Minibinder variants against an OmpH family protein

The target was an OmpH family outer membrane protein from Carboxylicivirga.

Target sequence: MKIYYTLVVVFLLAIGSVNAQQPMKFGHINSAEILQAMPELKAIEEQMEAEFEQKESQLMTMQQDLQTKQQSYQQDVESLSAAERQAREQELMELNQKVQNFYLLSQQQIQAKQNELQAPVIQKLQAAIQEVGDEEGFLYIFEMTSRVPVFASDKSIDVGALVKAKLGIQ

Starting minibinder sequence: EKSESEKEEEKKFVDKFLFMIARNKKLREEFRISYRHARSDGGFGFSEFFDKFIDRMDEFMDKQEQQLIKLVKRVEEEKER

Co-folded model of the target and the binder:
């Protein structure tokens, strides 16, 4: 009698274990495609274009100043003393170096601004993916552009539409 | 007419100026290479705008440097006459 109840209990636990096991749920996403659809991206692109235009305008102004001083020196050089020529030549070298330094600094500032503006948008996208993963019971959601997954079968779920819905975009 | 001391000073300036331009071109090339390596490691979708900006800025710098080289060489040639 105890053996009978023991076998029934083991059988019921075995049935329950089979029914309680859910298949591992994997998803995948093209996050670059979702990012391109986010309205914040357009605002960032406009800000970055304004940053580029501002830096380009400043460079053009510095180049025009240098060109003006080059032309003035060429016109004056025969009437200048040796000391005056040396001073004007040193000024041209210093101004050219300032233009070069502005070029390098501008590159760094543009990249830093891009990273600053992108960070909250990336965080918003990552939070939406996290929320979809938690709510829908995914074990993993793979980034398809990372080249880590070289294949996704029909058993892997494209979560793009779910993430877009979470972000409130079409 | 120029003295030998004046000719030596002018050659020294031209050499220093050309050296500065060559160094500056090398620094810009090194930045461009470093940027492209960083972009290939997973840059986001703004790389097209940044590539265009780099190309325009390099073009401005190259044109300016060509004009400076022509000026410096022209002034050197005129002083030799």
């Amino acid at each position: 009698m105890k053996i009978y109840y023991t076998l029934v209990v083991v059988f019921l636990l075995a049935i329950g274990s089979v029914n309680a096991q859910q298949p591992m749920k994997f998803g995948h996403i093209n996050s670059a495609e979702i990012l391109q659809a986010m309205p914040e991206l357009k605002a960032i692109e406009e800000q970055m274009e304004a940053e580029f235009e501002q830096k380009e305008s400043q460079l053009m102004t510095m180049q025009q100043d240098l060109q003006t001083k080059q032309q003035s020196y060429q016109q004056d050089v025969e009437s200048l003393s040796a000391a005056e020529r040396q001073a004007r030549e040193q000024e041209l070298m210093e101004l050219n170096q300032k233009v070069q330094n502005f070029y390098l600094l501008s590159q760094q500032q543009i990249q830093a601004k891009q990273n600053e503006l992108q960070a909250p948008v990336i965080q918003k996208l990552q939070a939406a993916i996290q929320e979809v993963g938690d709510e829908e019971g995914f074990l993993y959601i793979f980034e398809m552009t990372s080249r880590v997954p070289v294949f996704a079968s029909d058993k892997s779920i494209d979560v793009g539409a779910l993430v877009k819905a979470k972000l409130g975009i079409q | 007419e120029k003295s030998e001391s004046e000719k030596e000073e002018e050659k020294k300036f031209v050499d220093k100026f050309l050296f500065m331009i060559a160094r500056n071109k090398k620094l810009r090339e090194e930045f461009r290479i470093s940027y492209r390596h960083a972009r290939s490691d997973g840059g986001f979708g703004f790389s097209e705008f940044f590539d265009k900006f780099i190309d325009r800025m390099d073009e401005f710098m190259d044109k300016q440097e060509q004009q400076l080289i022509k000026l410096v060489k022209r002034v050197e040639e005129e002083k030799e006459r």

The structures were modelled, and every effect on binding is a prediction rather than a measurement.

The first variant had lysine in place of the binder's Glu6, a first-helix residue with no steady target contact. Predicted binding was essentially unchanged, and the starting design remained the current lead. The lysine reached the target's Ala82 but also lay near its Arg85, where repulsion between positive charges may have offset any gain.

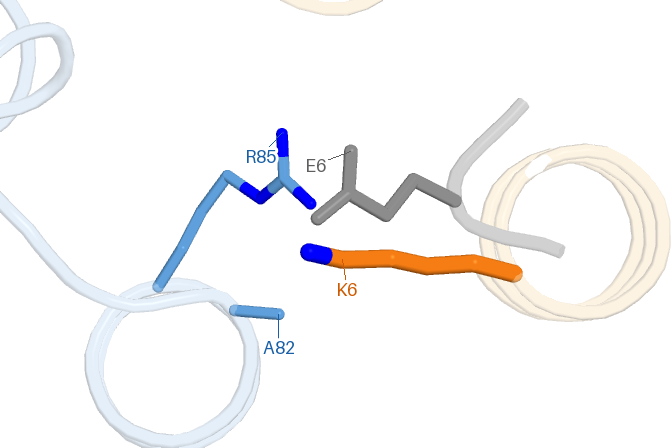
Lysine in place of Glu6 near the target's Ala82 and Arg85, with the old side chain gray, the new one orange and target residues blue. In every panel, a dashed line is a polar contact in that particular model; the text follows the consensus of the predictions, so the two can differ.

The next variant put tyrosine in place of Lys16 and phenylalanine in place of Arg28, both in the first helix. Lys16 had rested against the target's Met93, while Arg28 had hydrogen-bonded to its Gln100 and touched Tyr103. The modelled interface deteriorated sharply, and the pair was dropped. No reliable binding position emerged. Rigid rings may have fitted poorly where flexible, charged side chains had been, but neither substitution could be singled out.

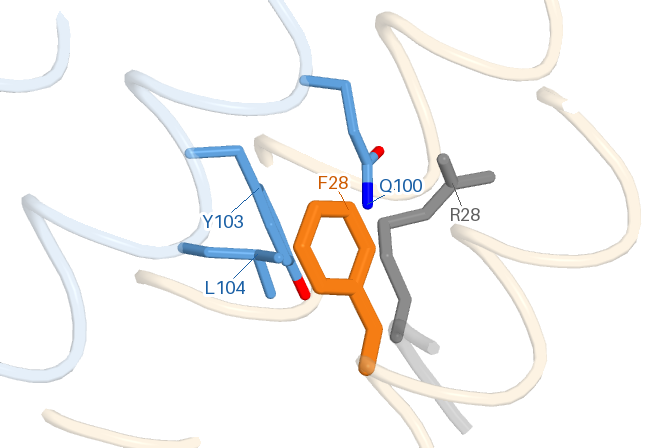
Phenylalanine in place of Arg28, laid onto the earlier design's pose, with the target's Gln100, Tyr103 and Leu104.

Arginine was tried in place of Phe46, a loop residue that had nestled against the target's Leu41, Ile44, Glu45, Gln114 and Gln118. This was predicted to boost binding, and the variant became the current lead. The arginine only grazed the target's Gln36, but the binder shifted, and its Met20 backbone and Arg23 gained hydrogen bonds to the target's Gln100. The benefit probably came from this repositioning more than from any contact of the arginine.

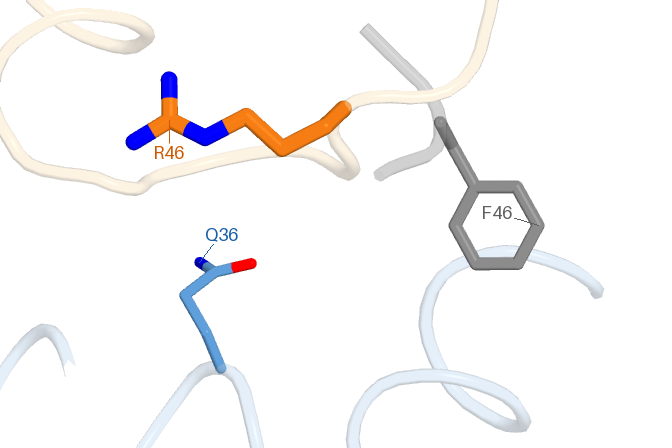
Arginine in place of Phe46 beside the target's Gln36, with the old binder laid onto the new pose.

Tyrosine in place of Phe53 altered a second-helix ring that lay against the target's Phe52 and Ile110. Predicted binding held level, so the phenylalanine stayed. The tyrosine kept Phe52 but lost Ile110, and its hydroxyl found no steady partner, suggesting that it added little at this hydrophobic patch.

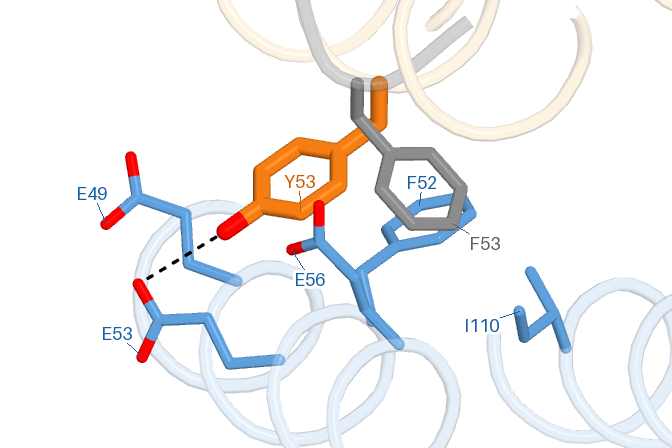
Tyrosine in place of Phe53, among the target's Glu49, Phe52, Glu53, Glu56 and Ile110.

Tyrosines went in place of both Arg56 and Leu68 in the second helix. Arg56 had formed a salt bridge with the target's Glu56, and Leu68 had leaned on its Asn96. The pair was expected to hurt badly and was discarded. The binder could no longer be placed with confidence. Loss of the charge pair or crowding at position 68 could have been responsible.

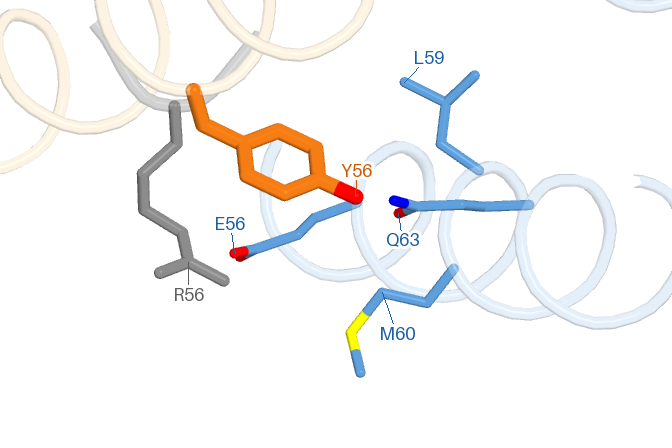
Tyrosine in place of Arg56, with the target's Glu56, Leu59, Met60 and Gln63.

Another variant combined methionine in place of Phe13 with tyrosine in place of Phe50. Phe13, in the first helix, had touched the target's Gln86 and Met93; Phe50, in the second, had touched its Glu45, Met48 and Phe52. The modelled interface improved, and both substitutions entered the current lead. Met13 settled against the target's Glu89, Gln90 and Met93, while Tyr50 kept Phe52 and hydrogen-bonded to Gln114. Either methionine's flexibility or the new hydroxyl could have supplied the gain.

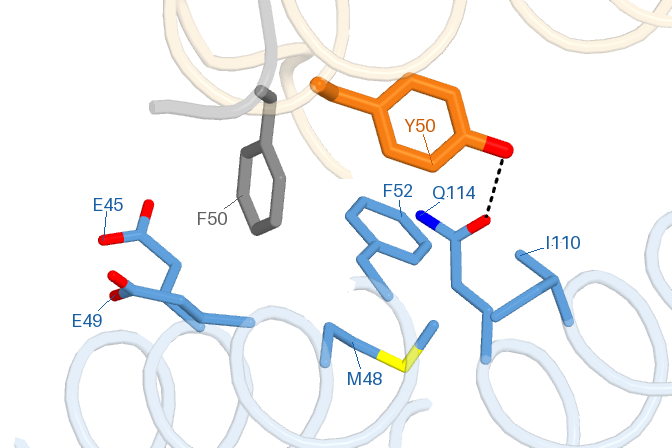
Tyrosine in place of Phe50, surrounded by the target's Glu45, Met48, Glu49, Phe52, Ile110 and Gln114.

Methionine in place of Arg56 was then paired with phenylalanine in place of Leu68, again changing the partners of the target's Glu56 and Asn96. Predicted binding was greatly reduced, and neither was kept. The complex had no dependable arrangement. Like the double tyrosine variant, this one removed a salt bridge and put a ring at position 68, so the possible causes remained entangled.

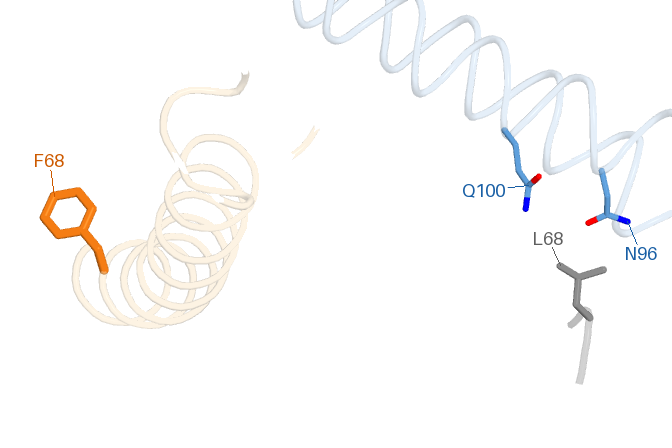
Phenylalanine in place of Leu68, laid onto the earlier design's pose, near the target's Asn96 and Gln100.

Valine in place of Leu27 came with tryptophan in place of Leu71. Leu27, in the first helix, had met the target's Gln100, Tyr103 and Leu104; Leu71, in the second, had met its Gln70, Tyr73 and Leu92. The combination was predicted to diminish binding, so both leucines stayed. The shorter valine lost Gln100, the bulkier tryptophan lost Tyr73, and the binder's Arg74 lost a salt bridge to the target's Glu78. A mismatch in size at either position was plausible.

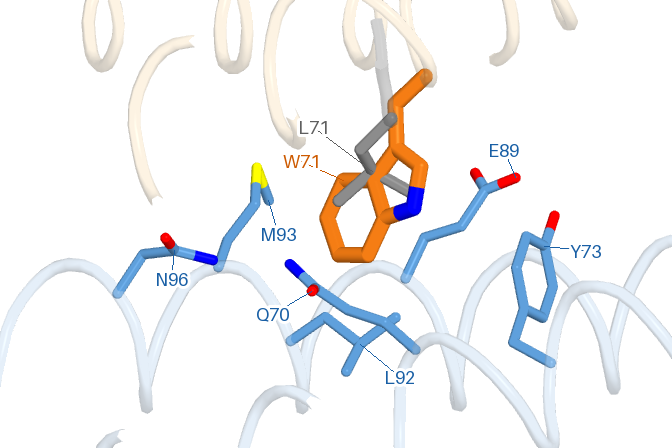
Tryptophan in place of Leu71, with the target's Gln70, Tyr73, Glu89, Leu92, Met93 and Asn96.

Isoleucine was tested in place of Met20, a first-helix residue that lay along the target's Met93, Asn96 and Gln97 and made a backbone hydrogen bond to Gln100. It was expected to make little difference and was not adopted. Isoleucine preserved all of this except the Asn96 contact, so another hydrophobic side chain of similar size apparently sufficed.

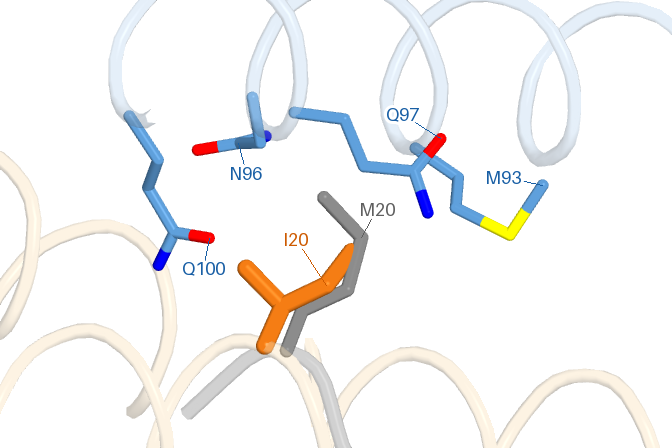
Isoleucine in place of Met20, facing the target's Met93, Asn96, Gln97 and Gln100.

Asparagine in place of Phe60 removed a second-helix ring that touched the target's Glu56, Leu59, Met60 and Gln63. Predicted binding was about the same, and the current lead stood. Asparagine retained Leu59 and a backbone hydrogen bond to Gln63. The binder's neighboring Met61 picked up the target's Leu59 and Val99, perhaps compensating for the ring.

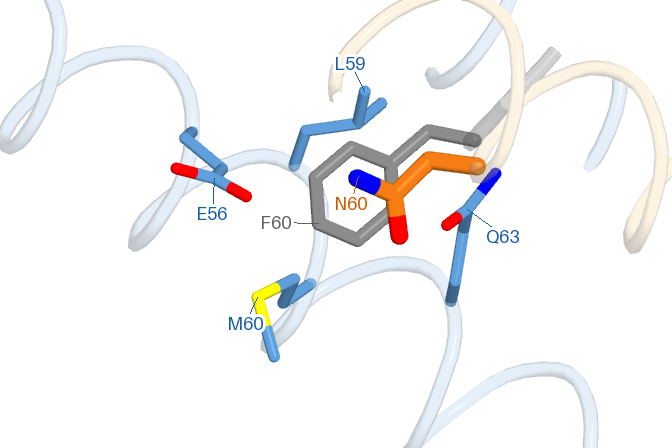
Asparagine in place of Phe60, opposite the target's Glu56, Leu59, Met60 and Gln63.

Leucine in place of Glu30 accompanied valine in place of Gln64. Glu30, in the first helix, had no steady target contact. Gln64, in the second, had hydrogen-bonded to the side chain and backbone of the target's Asn96 and touched Val99. The modelled interface deteriorated greatly, and the variant was set aside. Leu30 made no lasting contact, Val64 touched only the target's Gln63, and the binder shifted. Valine's inability to form side-chain hydrogen bonds was a likely cause, although an effect of Leu30 could not be excluded.

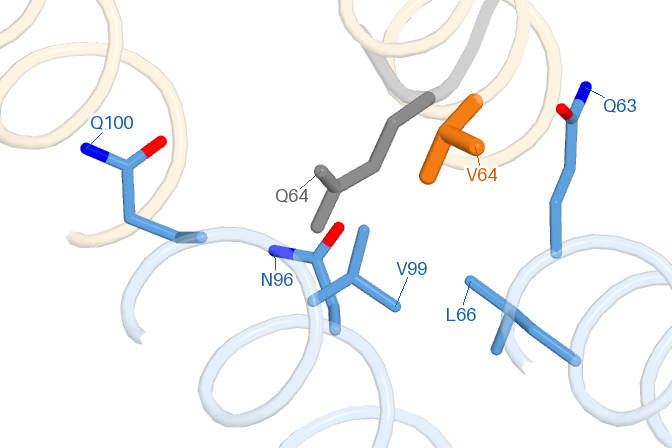
Valine in place of Gln64, with the target's Gln63, Leu66, Asn96, Val99 and Gln100.

Leucine in place of Arg23 was combined with serine in place of Gln64. Arg23, in the first helix, had hydrogen-bonded to the target's Gln100 and Asn101, and Gln64 to its Asn96. A large drop in binding was predicted, and both substitutions were left behind. Leu23 touched Gln100 without hydrogen bonding. Ser64 still bonded to Asn96 but missed its backbone and Val99. Both sites may have needed a long polar side chain.

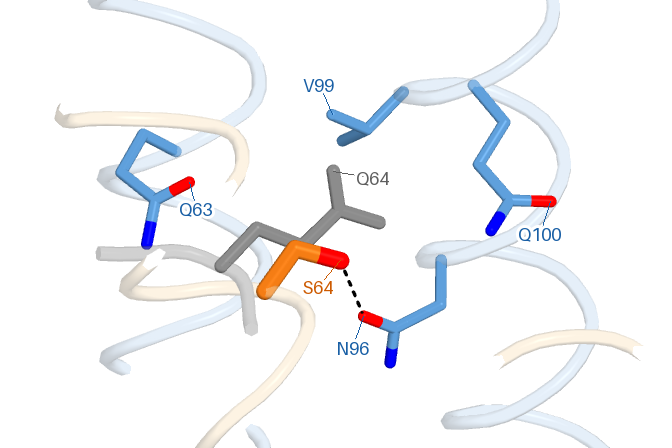
Serine in place of Gln64, near the target's Gln63, Asn96, Val99 and Gln100.

Serine in place of Arg23 changed that partner of the target's Gln100 and Asn101 on its own. It was expected to hurt, so the arginine remained. Serine only brushed Gln100, and the binder's Leu27 lost the target's Gln100 and Leu104. Polarity without arginine's reach seemed insufficient.

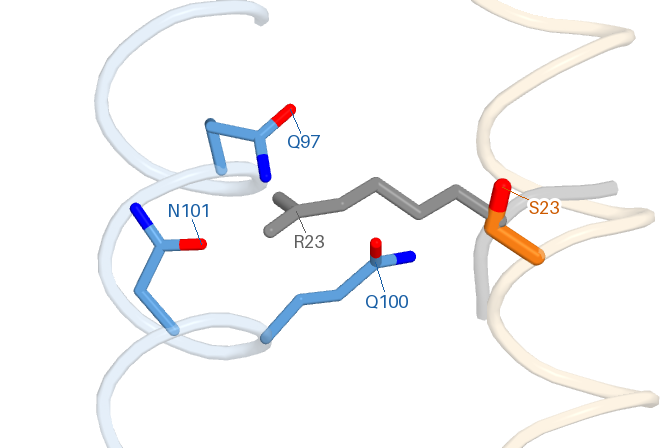
Serine in place of Arg23, across from the target's Gln97, Gln100 and Asn101.

Leucines were introduced in place of Ile54 and Gln67 in the second helix. Ile54 had no steady target contact, and Gln67 had made a backbone hydrogen bond to the target's Gln70. Predicted binding improved, making this the current lead. Leu54 stayed out of steady contact, while Leu67 kept the backbone bond and pressed against the target's Gln67. The binder's Lys63 and Gln64 gained hydrogen bonds to the target's Gln67 and Gln63, respectively. Closer packing at position 67 may have helped, as may leucine's strong helix preference at either site.

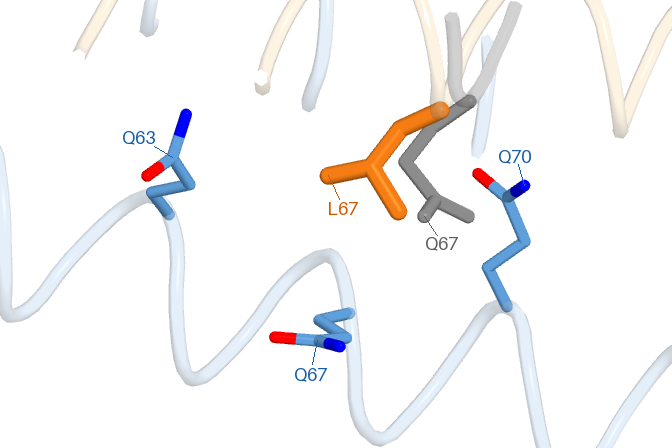
Leucine in place of the binder's Gln67, with the target's Gln63, Gln67 and Gln70.

Leucine in place of Phe17 shrank a first-helix side chain that touched the target's Glu89, Leu92 and Met93. The modelled interface was neither clearly better nor worse, and Phe17 was retained. Leucine kept only Met93, which, with small rearrangements elsewhere, was apparently enough.

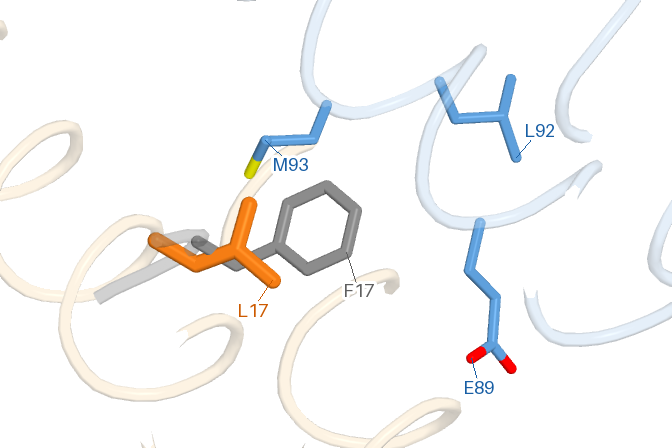
Leucine in place of Phe17, beside the target's Glu89, Leu92 and Met93.

Serine in place of Leu67 was tried with methionine in place of Lys70, both in the second helix. These residues had rested on the target's Gln67 and Gln74, respectively. The pair was predicted to diminish binding and was not carried forward. Ser67 kept its backbone bond to the target's Gln70 but lost the packing, Met70 made only glancing contacts, and the binder's Lys63 lost its hydrogen bond to the target's Gln67. This fitted a role for leucine's bulk at position 67 without isolating it.

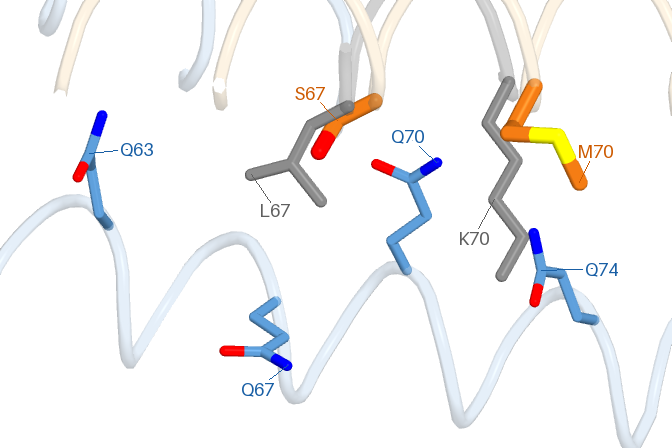
Serine in place of Leu67 and methionine in place of Lys70, with the target's Gln63, Gln67, Gln70 and Gln74.

The best design carried Met13, Arg46, Tyr50, Leu54 and Leu67. Its predicted binding was far better than that of the starting design, and its interface was modelled with confidence, although Tyr50 no longer showed a steady contact.

Final sequence: EKSESEKEEEKKMVDKFLFMIARNKKLREEFRISYRHARSDGGFGRSEFYDKFLDRMDEFMDKQEQLLIKLVKRVEEEKER

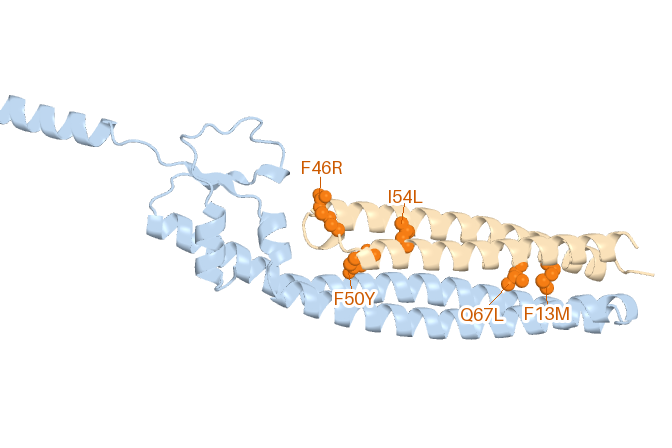
The whole final complex, with the target pale blue, the binder pale orange and side chains that differ from the start as orange spheres.

Overall, the predictions favored long polar side chains facing the target's amides: the binder's Arg23 at Gln100 and Asn101 and, less certainly, its Gln64 at Asn96. Paired substitutions also supported keeping the binder's Arg56 opposite the target's Glu56, and leucines at binder positions 27, 67, 68 and 71. Hydrophobic packing came from the binder's Phe17 and Met20 around the target's Met93, its Phe53 against Phe52 and Ile110, and its untested Phe44 against Leu35, Leu41, Ile44, Val121 and Ile122. Positions 17, 20, 53 and 60 each tolerated the alternative tried, and position 46 did better with arginine than with a well-packed phenylalanine. The clearest change to avoid was shortening Arg23. Replacing Gln64, removing the charge at position 56, and placing aromatic rings at 16, 28, 68 or 71 also accompanied weaker predicted binding, though each was tested only alongside another substitution.